# An antibody Fv against a bacterial transcriptional repressor

The binder covers a mostly helical face of the repressor, along with neighbouring loops. Aromatic side chains lie among polar and charged ones here, offering both packing surfaces and electrostatic partners.

Target: MLTKWRKLVLDVINSSEKPLNAEDIYRLNNFKPNLSTVYRALNYLEKKSYISSVSFDGGTKYYFSKDKHFHFLYCTNCGKIEVFEECMASELEKKIKSKFGYLITDHVFYFKGLCKKCRKEVKGNE

Starting Fv: VH: QVQLKQSGPGLVQPSQSLSITCTVSGFSLTNSFVHWVRQSPGKGLEWLGVIFLMGMTDYNTPFTSRLSINKDNSKSQVFFKMNSLQSNDTAIYYCARSQLQNFGVLDYWGQGTLVTVSA VL: DILLTQSPVILSVSPGERVSFSCRASQSVDDFLHWYQQRTNGSPRLLIKYASQSADGIPSRFSGSGSGTDFTLSINSVESEDIADYYCQQDEGEPTTFGAGTKLELK

Predicted complex (target, then binder):
Amino acid sequence: MLTKWRKLVLDVINSSEKPLNAEDIYRLNNFKPNLSTVYRALNYLEKKSYISSVSFDGGTKYYFSKDKHFHFLYCTNCGKIEVFEECMASELEKKIKSKFGYLITDHVFYFKGLCKKCRKEVKGNE
Amino acid sequence: QVQLKQSGPGLVQPSQSLSITCTVSGFSLTNSFVHWVRQSPGKGLEWLGVIFLMGMTDYNTPFTSRLSINKDNSKSQVFFKMNSLQSNDTAIYYCARSQLQNFGVLDYWGQGTLVTVSA
Amino acid sequence: DILLTQSPVILSVSPGERVSFSCRASQSVDDFLHWYQQRTNGSPRLLIKYASQSADGIPSRFSGSGSGTDFTLSINSVESEDIADYYCQQDEGEPTTFGAGTKLELK
């Protein structure tokens, strides 16, 4: 059952063009409900498969709509996250299915690297 | 191995402040939450508050005006401070961990700090 | 706040017996109900999360069931090391709350 706050959190995630962490959602909702309630809503929504999540740094989870095929670029220097929608997963899934015999039910992937700004800083300091 | 080790005083005078340090090992404060729970004969187990990954906090409503939780990620320490203690604040105070995917689940607890507020 | 009522207050059993602990919530908590064991002079220890999921390292004799408002923790064959207080916790509503506990003792 989706309560008032769960519906609000889900609506914010579904309308976003970027993955959001719990604090983003809290700020976007003008600090309501309490941050603990935001986390409980996110845990519920993920457990019930309304949303998906990814973590790049081992700590902060970023949440996004289950209906969107978001893929991510993560800058290891500054933490910038960029979204791209180009997806080759169906081709890769066919190869994996053929090779390993798995029924593929979901995927989440991202690339780590240096964003344009951080690339300039690294090269400038070399 | 996950551990939470607590320090702090056992005897506190009325109207004084309580300070407890929870030193953690086997996990990082950058990816886990630390909650505070006290246990008293009158009220049993009572959740007091939590500190989040980036240092924000939530406190149980009755404690909002006198409770302060802070942390130092690099030292793996969480600091609990409660002001204006009275005799009904006599309890065992615990720090306890939860992880991102199980926010409300307190999977590891400190050894507890018995706090006695003299009458 | 959501009230958790645990019953009975005390369970007296012989070793090897099956025992069940009851926890009743004042409103639905879905499956956001967790169980803890606390031995004398010890800290709480997580046994069961989300009504029925065993925590890491918990003996298989412990099991949990229920959803909504009525929850049960069971030990299918009590051992002497199981002598403790047992608490339920809900984390559906804010704030999270605990039951008053059930004491397990040997006859």

Every structure and binding outcome here is computed, and nothing has been measured. Binder residues are marked VH or VL, unmarked residues belong to the target, and numbering runs sequentially along each chain rather than following an antibody scheme. Each step changes the parent, the best design so far, which only an improvement replaces.

## CDR-H2 and the central helix

Problem 1. Would you expect VH M56K/D58N to loosen the hold on the target?

Solution. No, the predicted hold is about the same. VH M56 lies against E23, Y26 and L35, whereas lysine keeps only L35. Asparagine at VH 58 still hydrogen-bonds to S36 and rests on N34, but gives up the bond to the S36 backbone. This edge appears tolerant.

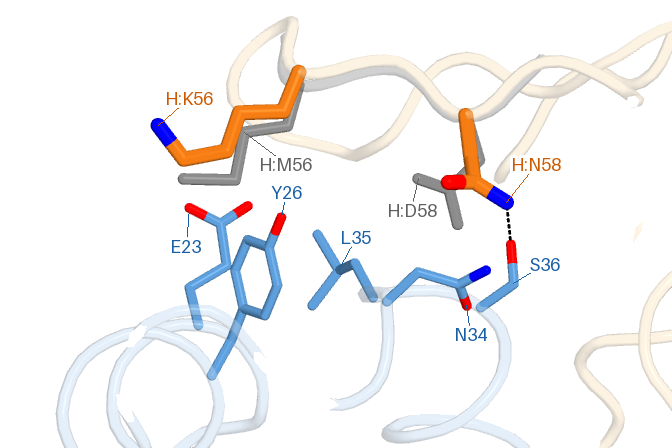
VH M56K/D58N near E23, Y26, N34, L35 and S36, with old side chains gray, new ones orange and target residues blue. In every panel, a dashed line is a polar contact in that particular model; the discussion ignores those that don't recur across predictions.

Problem 2. Does VH F52L with VL F32Y favour binding or disfavour it?

Solution. The prediction strongly disfavours it, yielding no reliable complex. In the parent, VH F52 sits on L35, S36 and Y39, and VL F32 on Y44. Leucine may cover that helical patch poorly, though the added tyrosine hydroxyl could also be responsible.

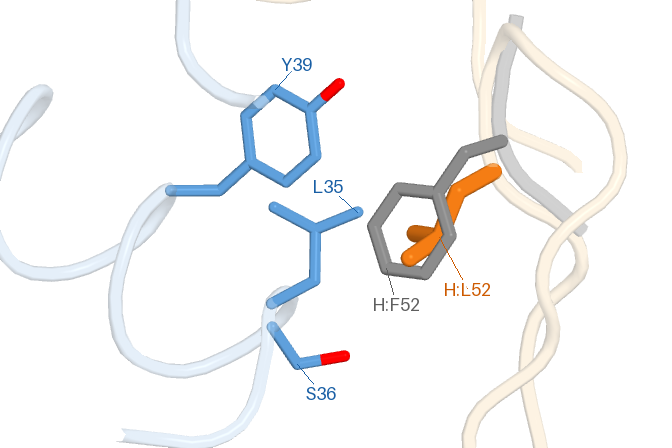
VH F52L beside L35, S36 and Y39.

## The CDR3 loops and the arginines

Problem 3. Is the variant with VH N102D and VL P95S predicted to bind more strongly?

Solution. Yes, and it becomes the parent. VH 102 only brushes N43 before and after, and the new serine just grazes R40. Around them, VL T96 gains a hydrogen bond to R40, VL E94 settles on W5 and VH D58 on N34, while VL D91 loses its salt bridge to R40. Removing proline may let CDR-L3 rearrange, and added negative charge may suit this basic face; the effects cannot be separated.

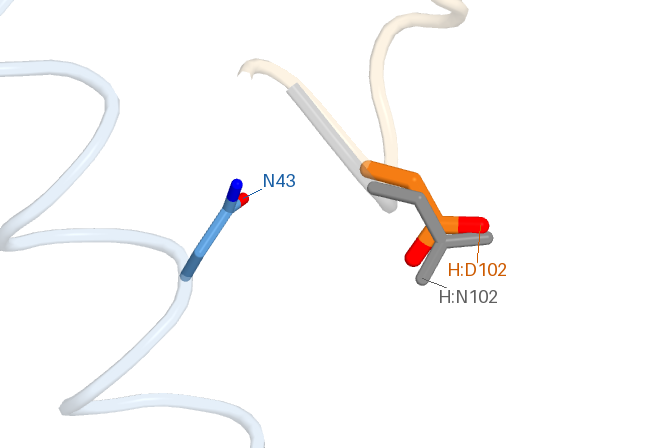
VH N102D beside N43.

Problem 4. Does VH G104L impair binding?

Solution. Yes, modelled binding is impaired. The glycine hardly meets N43. Leucine reaches R40, but VL T96 loses its bond to that arginine and VL E94 its packing on W5. The bulk probably disturbs CDR-L3.

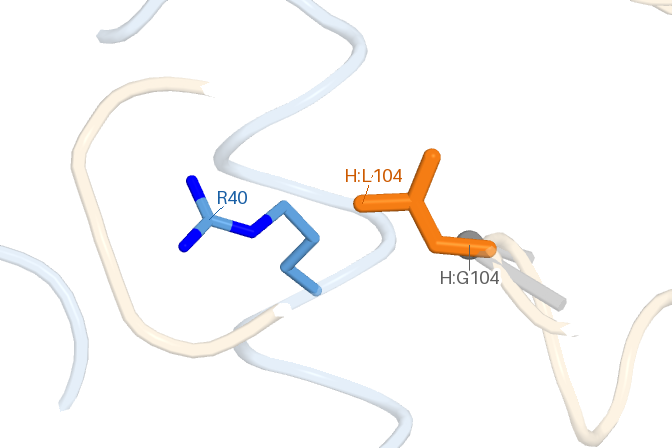
VH G104L beside R40.

Problem 5. Does VH L100I with VL E94D make a better or a worse binder?

Solution. Neither; the prediction stays comparable. VH 100 trades packing on T60 for K61, and its backbone bonds to N43. The shorter acid at VL 94 leaves W5 but hydrogen-bonds to T37 and, through its backbone, R40, while VL T96 releases R40. The exchanges seem to balance.

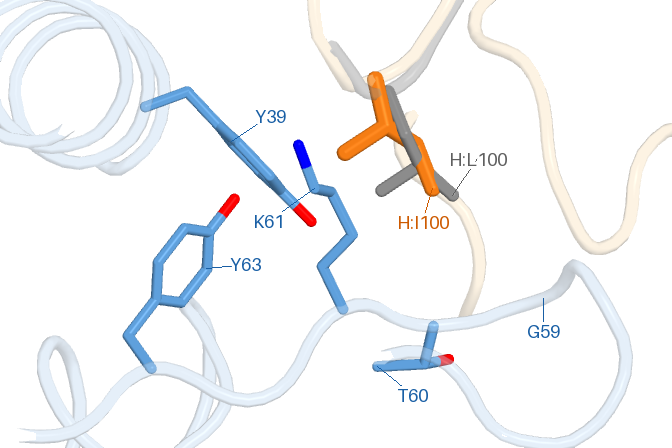
VH L100I among Y39, G59, T60, K61 and Y63.

Problem 6. Does VL G93E represent an improvement?

Solution. Yes, a predicted improvement, and it is carried forward. Glycine offers only a backbone hydrogen bond to R40. Glutamate keeps this and adds packing and a hydrogen bond at T3, while the VL E92 backbone gains a bond to R6. A long acid plausibly suits a spot with a threonine hydroxyl within reach and arginines nearby.

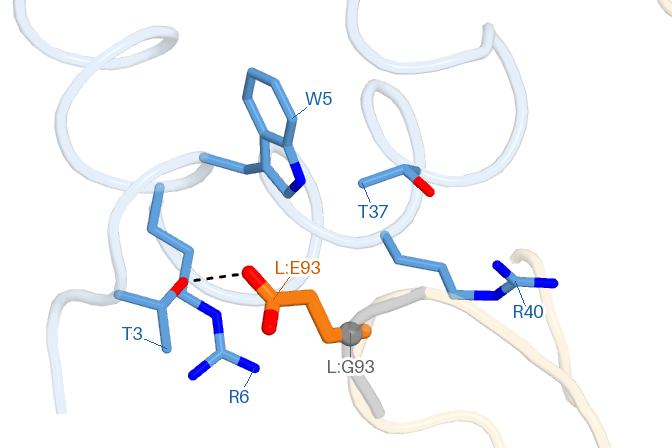
VL G93E among T3, W5, R6, T37 and R40.

Problem 7. Would you expect VL F32N/E92F to loosen the hold?

Solution. No, the modelled hold tightens, making this the parent. VL 32 loses its packing on Y44 and VL 92 its salt bridge to R6, and both new side chains make only glancing contact. However, VL D30 and VL E93 now form salt bridges with R6, and the VL E93 backbone bonds to T37. The benefit may come from handing R6 to better-placed acids, though neither change is tested alone.

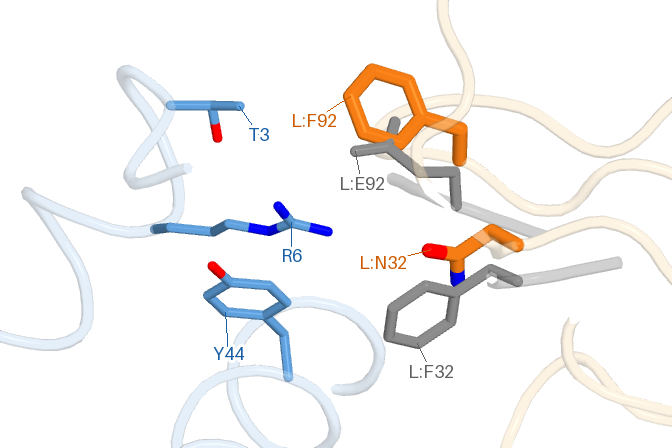
VL E92F/F32N near T3, R6 and Y44.

## The VH loops around Y39 and their VL partners

Problem 8. Does VH F52Y with VL T96V favour binding or disfavour it?

Solution. It heavily disfavours predicted binding, and no dependable pose emerges. VL T96 only skims R40, whereas VH F52 is seated on L35, S36 and Y39. A hydroxyl may fit badly there, but the valine cannot be cleared.

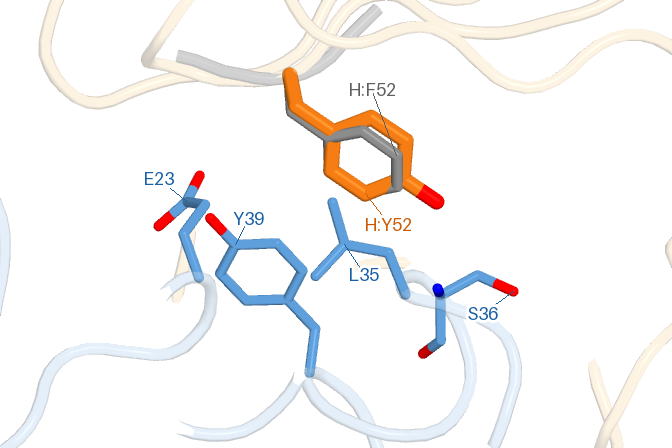
VH F52Y near E23, L35, S36 and Y39.

Problem 9. Is VH L53V predicted to bind more strongly?

Solution. No, it appears comparable. Leucine rests on T60, while the shorter valine merely grazes T60 and Y39. That packing seems to contribute little.

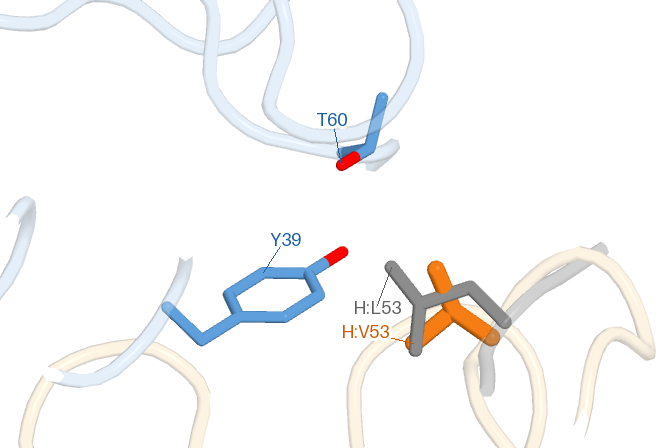
VH L53V beside Y39 and T60.

Problem 10. Does VH F52Y/D102P impair binding?

Solution. Yes, severely in the prediction, which finds no convincing complex. In this parent VH D102 forms a salt bridge with K47; proline removes the charge and constrains the loop. Tyrosine at VH 52 has now fared badly with different partners, which casts suspicion on it without isolating it.

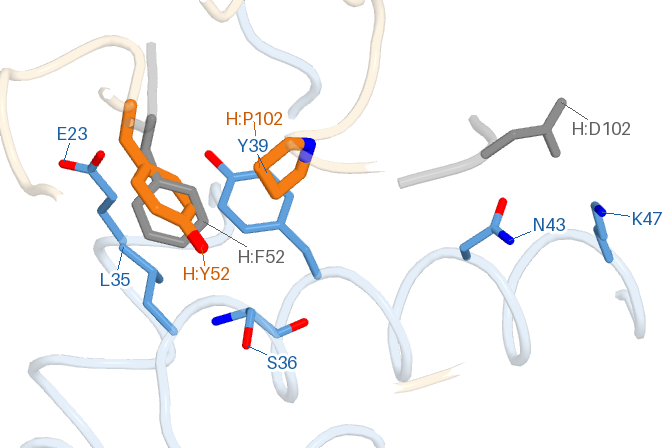
VH F52Y/D102P near E23, L35, S36, Y39, N43 and K47.

Problem 11. Does VH N31H with VL T96L make a better or a worse binder?

Solution. A worse one, as computed. VH N31 hydrogen-bonds to the G58 backbone, whereas histidine only leans on G58 and G59. VL 96 stays marginal to R40. Although VL D91 and VL E94 gain contact with R40, VL E93 loses T3, which may account for the decline.

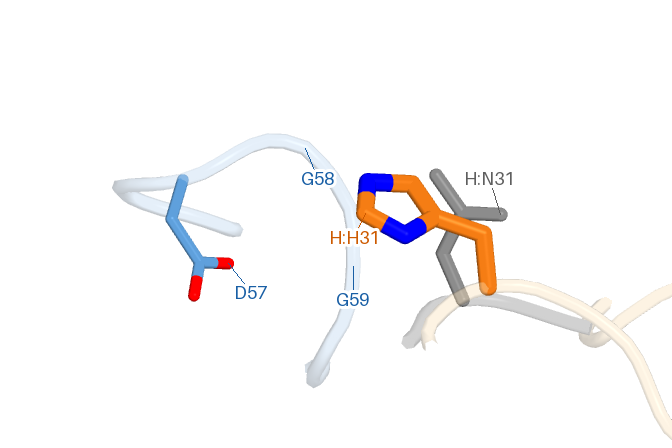
VH N31H beside D57, G58 and G59.

Problem 12. Does VH F52M with VL D30K represent an improvement?

Solution. No, a predicted regression. Methionine still covers L35, S36 and Y39, though VH D58 loses its bond to the S36 backbone. Lysine at VL 30 removes a salt bridge and puts positive charge near R6. That reversal is a plausible cause, but methionine may share the cost.

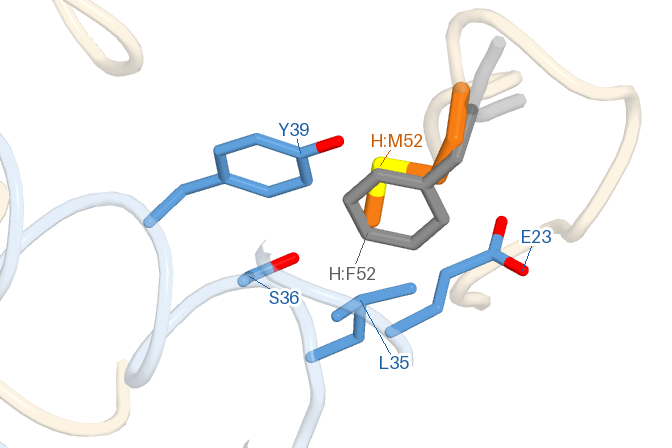
VH F52M near E23, L35, S36 and Y39.

Problem 13. Would you expect VH L100G to loosen the hold?

Solution. No, the expected hold is essentially unchanged. VH 100 bonds to N43 through its backbone, which glycine can do too. VH N31 releases G58 and VH L53 releases T60 with little apparent cost, while VH D58 gains a bond to the L35 backbone.

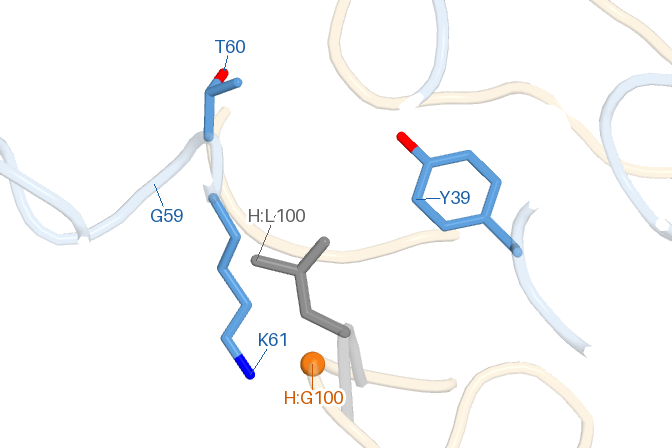
VH L100G near Y39, G59, T60 and K61.

## Around W5 and the central helix

Problem 14. Does VL E94R/T96H favour binding or disfavour it?

Solution. It sharply disfavours modelled binding, leaving no trustworthy pose. In the parent, VL E94 packs against W5 and hydrogen-bonds to it. Arginine may be repelled by this basic region, and histidine at VL 96 may crowd R40.

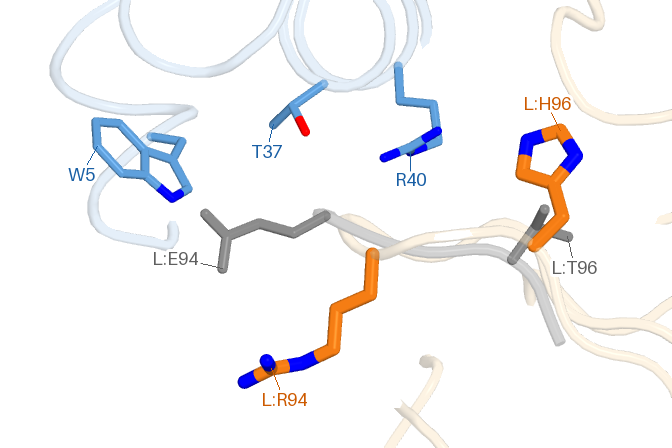
VL E94R/T96H near W5, T37 and R40.

Problem 15. Is VH F52R with VL E94H predicted to bind more strongly?

Solution. No, far more weakly, with no credible placement. A charged side chain replaces the ring on L35, S36 and Y39, and the acid at W5 disappears. Either could explain the result.

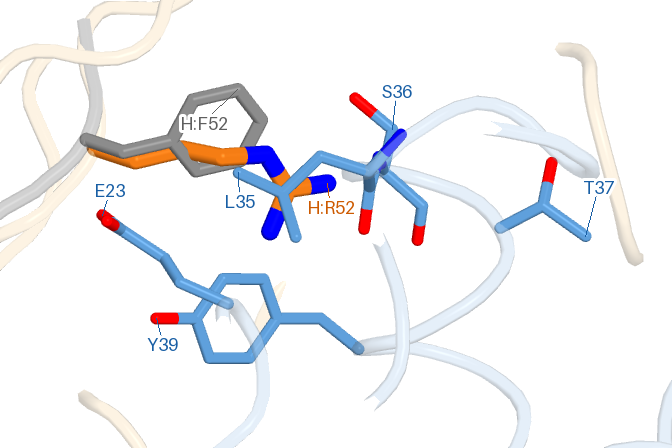
VH F52R near E23, L35, S36, T37 and Y39, with the variant laid onto the earlier design's pose.

Problem 16. Does VH F33Y/L53I impair binding?

Solution. Yes, predicted binding is impaired, and the Fv adopts a different pose. VH 33 leaves Y39 to pack on L8 and hydrogen-bond to D11, while VH 53 leaves T60 and bonds to D11 through its backbone. Since valine is tolerated at VH 53, the tyrosine is the likelier cause.

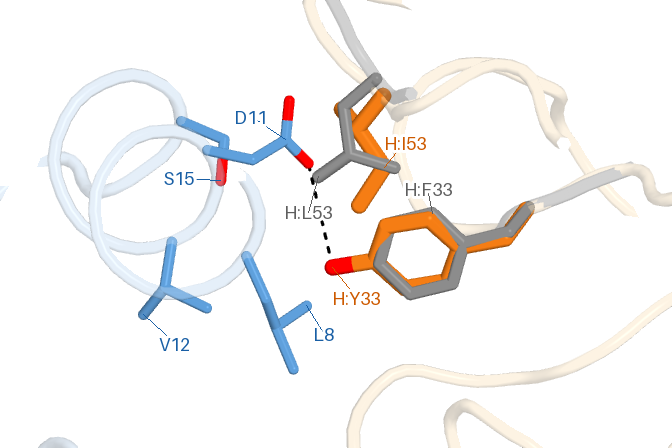
VH F33Y/L53I near L8, D11, V12 and S15, with the old binder laid onto the new pose.

## What this surface wants

The best design comes from step 7 and carries VH N102D and VL F32N/E92F/G93E/P95S. It is predicted to bind far better than the start, with a confidently modelled interface.

Final Fv: VH: QVQLKQSGPGLVQPSQSLSITCTVSGFSLTNSFVHWVRQSPGKGLEWLGVIFLMGMTDYNTPFTSRLSINKDNSKSQVFFKMNSLQSNDTAIYYCARSQLQDFGVLDYWGQGTLVTVSA VL: DILLTQSPVILSVSPGERVSFSCRASQSVDDNLHWYQQRTNGSPRLLIKYASQSADGIPSRFSGSGSGTDFTLSINSVESEDIADYYCQQDFEESTTFGAGTKLELK

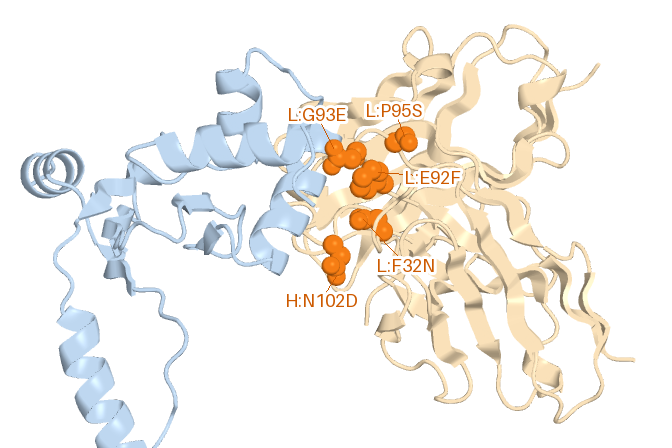
The final complex, with the target pale blue, the binder pale orange and side chains that differ from the start as orange spheres.

The predictions favour a nonpolar centre on L35, S36 and Y39, covered by phenylalanines at VH 33, 52 and 103. Every variant replacing VH F52 or VH F33 fares worse, although each carries another change, and VH F103 is never varied.

Beside this centre they favour acids: VL D30 and VL E93 at R6, VH D102 at K47, and an acid at VL 94 near W5 and R40. VL E93, which also engages T3, is the one gain traced to a single change. Glycine is preferred to leucine at VH 104, whereas VH 53, 56, 58 and 100 tolerate the substitutions tried.

The predictions argue against positive charge facing the arginines, bulk crowding R40, and hydroxyls or charges added to the aromatic centre.